Student: The target is a cadherin domain of human Cadherin-15: QENPLRTSLAEGAPPGTLVATFSARDPDTEQLQRLSYSKDYDPEDWLQVDAATGRIQTQHVLSPASPFLKGGWYRAIVLAQDDASQPRTATGTLSIEILEVNDHAP

The starting design is a 78-residue minibinder: NMLYEMLNTAGMSREQRRAYYRRQLAAYRRELREARAEYAEAKKEGLSDKLAEAIADYYGRFIRIYEAEIALLERLLQ

Structure prediction before any mutation:
């Protein structure tokens, strides 16, 4: 999984549409880490992040009219954090292109 | 407190890891360039004071993150 990640969604995609899955690791070890995931910055509150898996899904129908979509891209931040008393963190950045759907159907 | 990465580099040779860091650096430089352009376009619009402030804060946050990631990657590649 890339970081920074670019991906796209069609406008009108239903809530629950999978956007990405982030998985963070300690770069100096091969061991998988037990981490929890959360969104750190998502000003339109369009996304939800599964704390256990790092799956990122929509929770609203995305709108191309948002003032945060300059050039058709919506950007968000996801955080991964361990359960230590002084937690270590990783930041994933996501850029979602919202593709306009032809709405001239009969 | 150790930093985690949002990509598994375990099992990579030193050369493979450095090649990955170079690709990541290029990607963050692209993100930074585009976010700066998007911010500049947003500033040209006749927005309310509250909306303009929210947009400046939004792009400012990403620009700062991209700059920090670039600086880190540049240090790792020295």
């Amino acid at each position: 999984q890339e970081n920074p990640l670019r991906t796209s969604l069609a406008e009108g995609a239903p809530p629950g549409t999978l956007v990405a899955t982030f998985s963070a690791r300690d770069p100096d070890t091969e061991q998988l880490q037990r981490l929890s995931y959360s969104k750190d910055y998502d000003p339109e509150d369009w996304l939800q992040v599964d704390a256990a898996t790092g799956r990122i899904q929509t929770q609203h129908v995305l709108s191309p009219a948002s003032p945060f979509l300059k050039g058709g891209w919506y950007r968000a931040i996801v955080l991964a954090q361990d359960d230590a008393s002084q937690p270590r963190t990783a930041t994933g950045t996501l850029s979602i292109e919202i593709l306009e759907v032809n709405d001239h159907a009969p | 407190n150790m930093l985690y990465e949002m990509l598994n580099t375990a099992g990579m040779s030193r050369e493979q890891r450095r090649a990955y860091y170079r690709r990541q650096l290029a990607a963050y430089r692209r993100e930074l360039r585009e976010a700066r352009a998007e911010y500049a376009e947003a500033k040209k619009e006749g927005l309310s004071d509250k909306l303009a402030e929210a947009i400046a804060d939004y792009y400012g946050r990403f620009i700062r993150i991209y700059e920090a990631e670039i600086a880190l990657l540049e240090r790792l590649l020295q």

How does it sit on the target?

Tutor: Every structure and binding change here is a computational prediction, not an observation. The binder has three helices. Helix 1 lays Y4 and M6 on the surface around target A24, R25 and A90. Helix 2 runs past target P4, R6, R75 and K70, pairing glutamates with the basic residues. Helix 3 sets Y58 and F62 against target Y41 and R75.

Student: What's the verdict on the mutation A54E?

Tutor: Neutral, with predicted binding about unchanged. This helix 3 position only grazes target F68, as alanine or glutamate. Binder E38 loses its salt bridge to target R75 at little apparent cost. The start remains the working design.

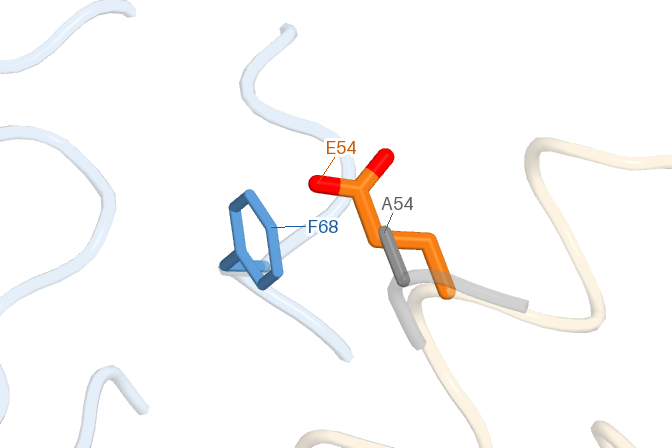
A54E beside target F68, with the old side chain gray, the new one orange and the target blue. Each close-up shows one of several predicted models, with close polar atoms joined by dashes; a bond that most other predictions lack is treated as absent in the text.

Student: How does binding shift, if at all, with Y58Q?

Tutor: It shifts downward in the prediction. The tyrosine rests against target Y41, P43, F68 and R75 and hydrogen-bonds to the R75 backbone. Glutamine keeps only Y41, and a new hydrogen bond there apparently cannot replace the ring's broad packing.

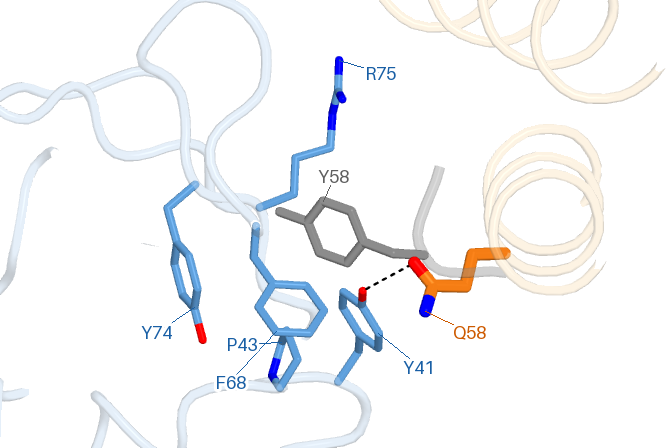
Y58Q among target Y41, P43, F68 and R75.

Student: What verdict would you give Y58F/Y59R?

Tutor: Very unfavourable; predicted binding drops sharply. Phenylalanine lacks the hydroxyl that can bond to the target backbone, and arginine puts a positive charge where binder Y59 touches target K70. Either could hurt, but this candidate has no reliable bound structure to show how.

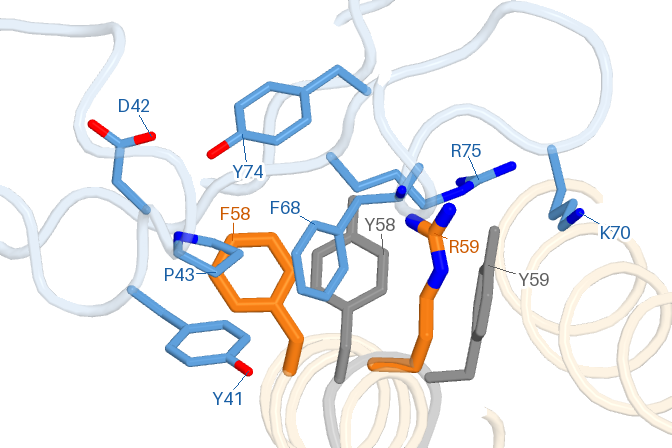
Y58F/Y59R laid onto the earlier design's pose, near target Y41, F68, K70 and R75.

Student: Is L51Y/F62W an upgrade over the working design?

Tutor: No, it's a large predicted downgrade. Binder L51 touches target P67, while F62 lies across target strand residues Y41, R75, A76 and I77. Both replacements are bulkier, so crowding is plausible, but the candidate's placement is uncertain and neither mutation is isolated.

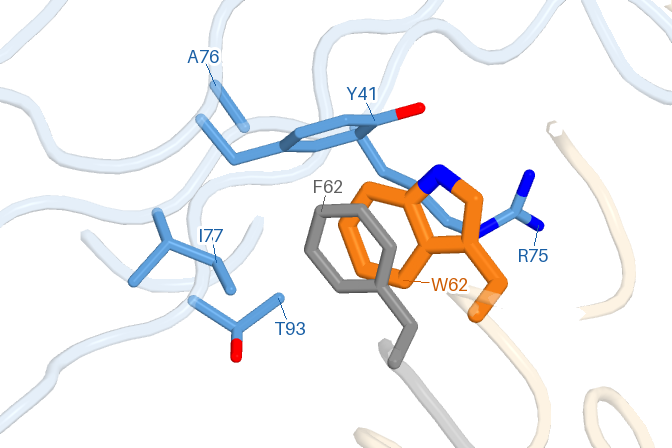
F62W with target Y41, R75, A76, I77 and T93.

Student: How does E45W/F62Q compare with the working design in affinity?

Tutor: It's predicted to fall far short. Tryptophan cannot make the salt bridge from binder loop residue E45 to target K70, and glutamine replaces the buried-looking ring of F62 with a polar group. No dependable pose emerges, and the blame could be shared.

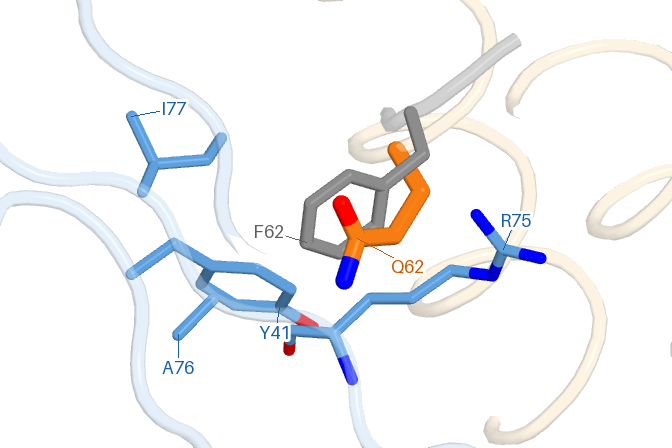
F62Q laid onto the earlier design's pose, beside target Y41, R75, A76 and I77.

Student: What's the verdict on R30D?

Tutor: Favourable: predicted binding improves. Binder R30, on helix 2, presses against target R6, placing positive charges together. Aspartate makes no lasting contact, so the gain probably comes from relieving repulsion. Elsewhere, binder E38 gains target G71 and binder I65 gains target T93, while E5 and M6 on helix 1 lose contacts. R30D enters the working design.

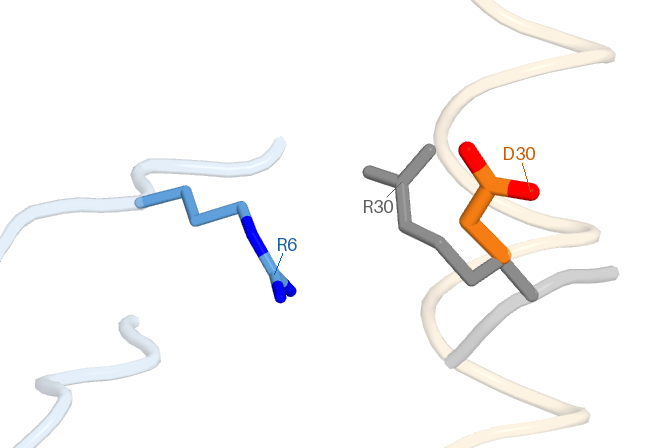
R30D beside target R6.

Student: Does binding shift with Y28I/E45W?

Tutor: Computed binding shifts downward. Position 28 on helix 2 trades target P4 for N3, and W45 gives up the salt bridge to target K70 without finding another partner. Binder E34 and E38 also lose their bridges to target R6 and R75. Poorer charge pairing may explain the decline, though I can't assign it to either mutation.

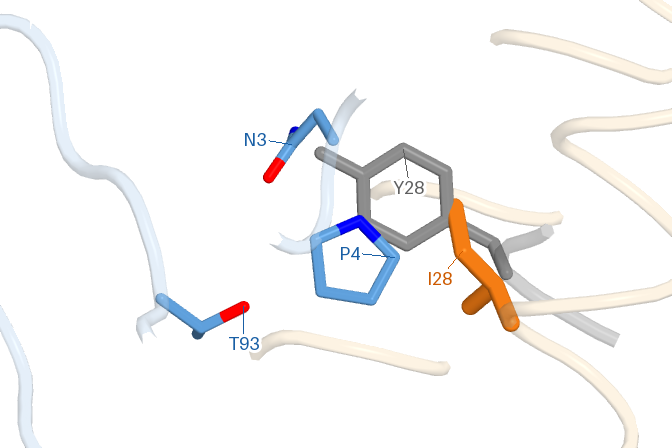
Y28I with target N3, P4 and T93.

Student: What verdict would you give M6S?

Tutor: Neutral; modelled binding is essentially flat. Although M6 is well packed in the starting design, it has no steady contact in the working design, so there is probably little to lose. Serine touches target E2 without clear benefit and isn't kept.

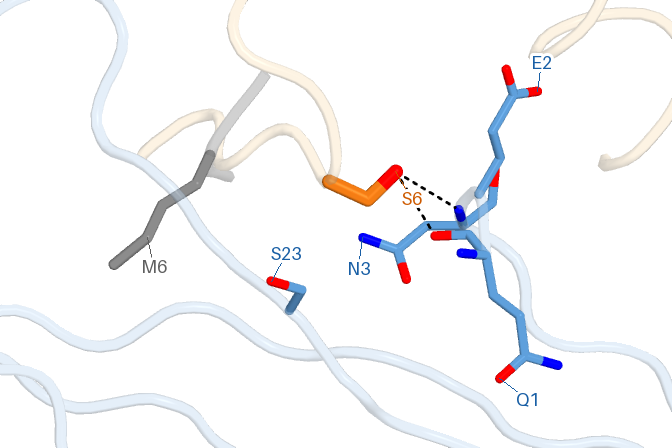
M6S near target Q1, E2, N3 and S23, with the old binder laid onto the new pose.

Student: Is F62E an upgrade?

Tutor: No, it's a severe predicted downgrade, with no trustworthy pose. In the working design, the ring covers target Y41, R75, A76, I77 and T93. Glutamate might seem a partner for that arginine, but this patch probably needs nonpolar cover, and burying a charge is costly. Here, changing position 62 alone does the damage.

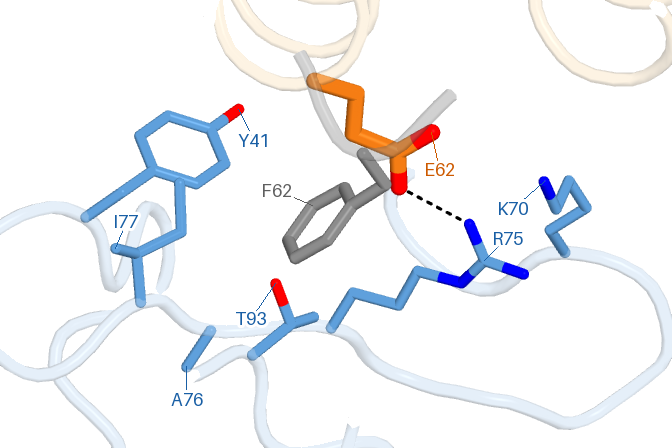
F62E with target Y41, R75, A76, I77 and T93.

Student: How does A27M/Y66K compare with the working design?

Tutor: Its expected affinity falls far short. The small binder A27 sits against target P4, where methionine may not fit. Binder Y66 touches target T93 and hydrogen-bonds to R75, which could repel a lysine. Both are inferences, since this candidate can't be placed reliably.

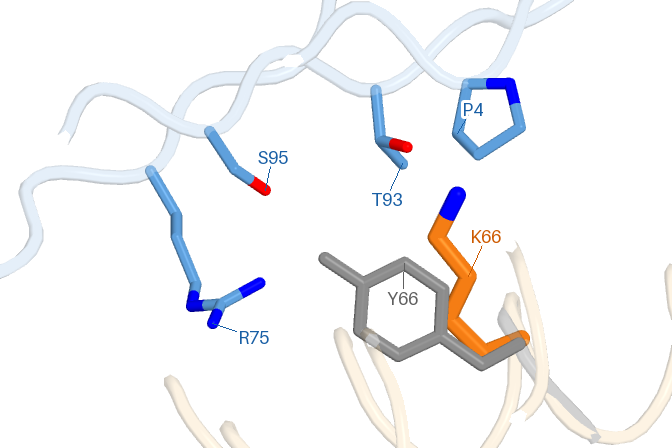
Y66K laid onto the earlier design's pose, near target P4, R75, T93 and S95.

Student: What's the verdict on N8K/D49E?

Tutor: Favourable, with stronger predicted binding. On helix 1, N8 only brushes target R25, whereas lysine hydrogen-bonds to the backbone of target S23 and lies against A24. Position 49 on helix 3 has no steady contact before or after. That suggests the lysine matters more, but nothing isolates it. Both mutations join the working design.

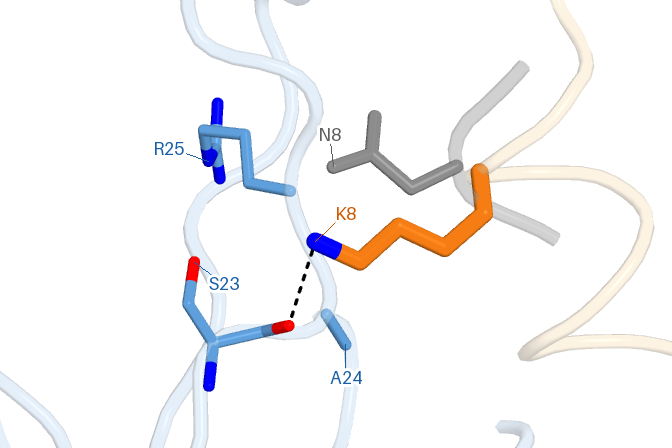
N8K beside target S23, A24 and R25.

Student: How does binding shift, if at all, with L7T/F62Y?

Tutor: It shifts steeply downward in the prediction. Position 7 leaves target A24 for R25, bonding to its backbone, while binder N1 and L3 lose contacts around target T89. Y62 keeps target R75, A76 and I77 but loses Y41 and T93. An added hydroxyl may suit that patch poorly, though L7T could also contribute.

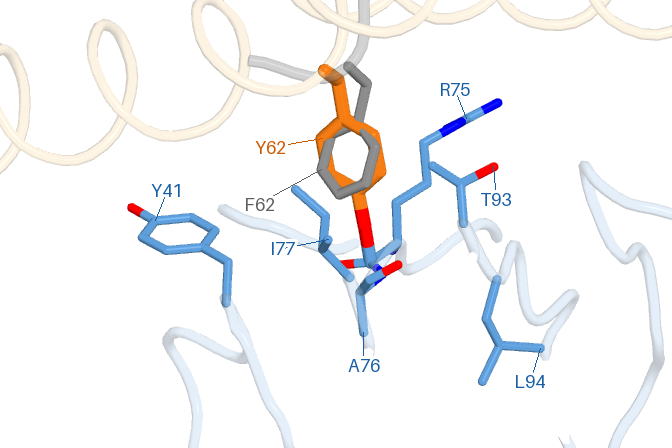
F62Y among target Y41, R75, A76, I77 and T93.

Student: What verdict would you give E31D?

Tutor: Unfavourable; computed binding goes down. From helix 2, E31 forms salt bridges with target R6 and R75, hydrogen-bonds to S95 and touches P4. Aspartate retains only the R6 bridge. It has the same charge but is a carbon shorter, so reach appears to matter.

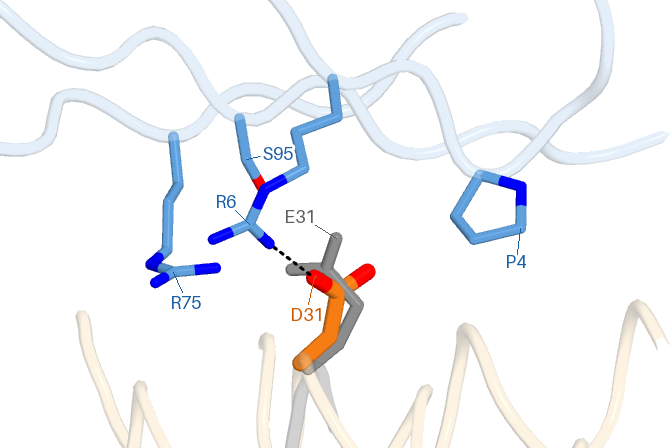
E31D with target P4, R6, R75 and S95.

Student: Is R23V an upgrade over the working design?

Tutor: No, it's predicted to be a sideways move. Valine drops the salt bridge from helix 2 to target E2, but binder K8 and Y4 pick up that glutamate, which may compensate. The working design keeps R23.

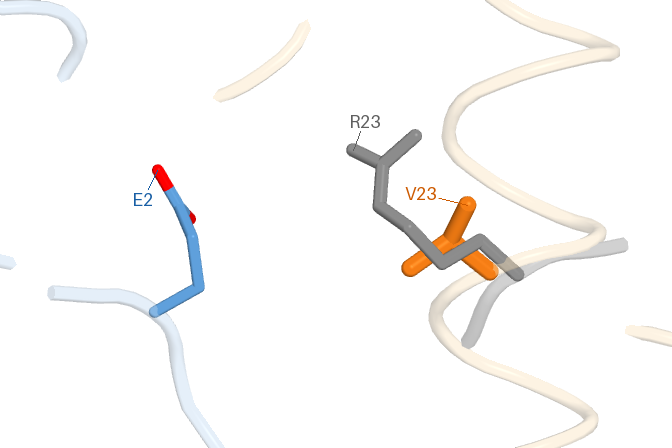
R23V beside target E2.

Student: How does A35T/E45A compare in affinity?

Tutor: It closely matches the working design in the prediction, and isn't carried forward. Binder A35 only skims target R75, and threonine adds a hydrogen bond to it. Alanine at 45 loses the packing and salt bridge with target K70. These effects may cancel, or both may be small.

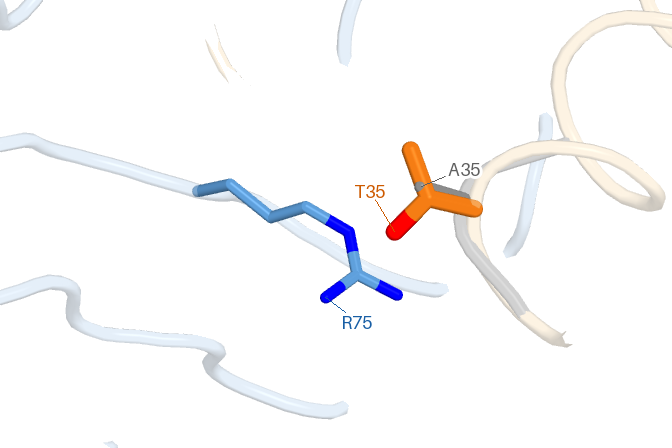
A35T beside target R75.

Student: What's the verdict on Y58W?

Tutor: Unfavourable, with far weaker predicted binding. Like tyrosine, tryptophan meets target Y41, P43, F68 and R75 and bonds to the R75 backbone, so the contacts don't explain the loss. The working design keeps Y58.

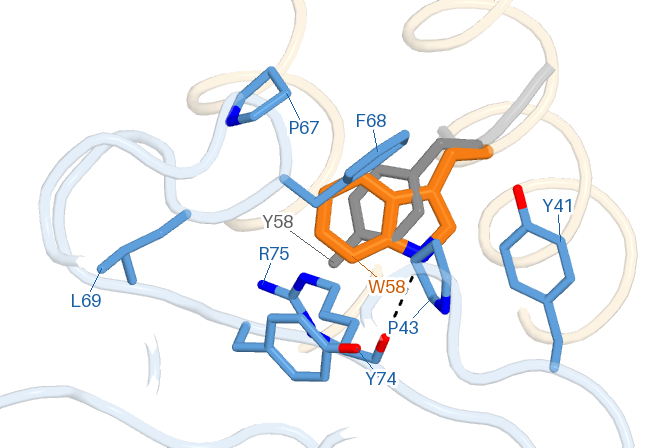
Y58W among target Y41, P43, F68 and R75.

Student: Which candidate ranks best overall?

Tutor: The one carrying N8K/R30D/D49E, which has a confidently modelled interface and is predicted to bind far better than the start: NMLYEMLKTAGMSREQRRAYYRRQLAAYRDELREARAEYAEAKKEGLSEKLAEAIADYYGRFIRIYEAEIALLERLLQ

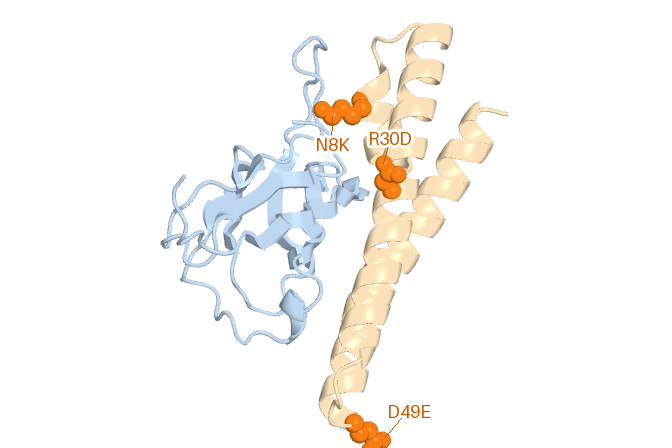
The whole final complex, with the target pale blue, the binder pale orange and the N8K/R30D/D49E side chains as orange spheres.

Student: So what does this target want from a binder?

Tutor: The predictions favour a closely fitted aromatic core on helix 3: tyrosine at 58 against target Y41, P43, F68 and R75, and phenylalanine at 62 over target A76, I77 and their neighbours. Every candidate altering either fares worse, even with another aromatic, although several carry a second mutation. Binder Y66 and a small residue at 27 also look worth keeping, on evidence from a paired change.

On helix 2, they favour acidic side chains facing target R6 and R75, especially a glutamate at 31 long enough to reach both, and aspartate over arginine at 30. On helix 1, lysine at 8 can reach the target backbone at S23, and is favoured in company with E49. Binder positions 6, 23 and 54 tolerate the substitutions tried.

The predictions argue against placing positive charge beside target R6, shortening binder E31, or making the rings at 58 and 62 bulkier or more polar.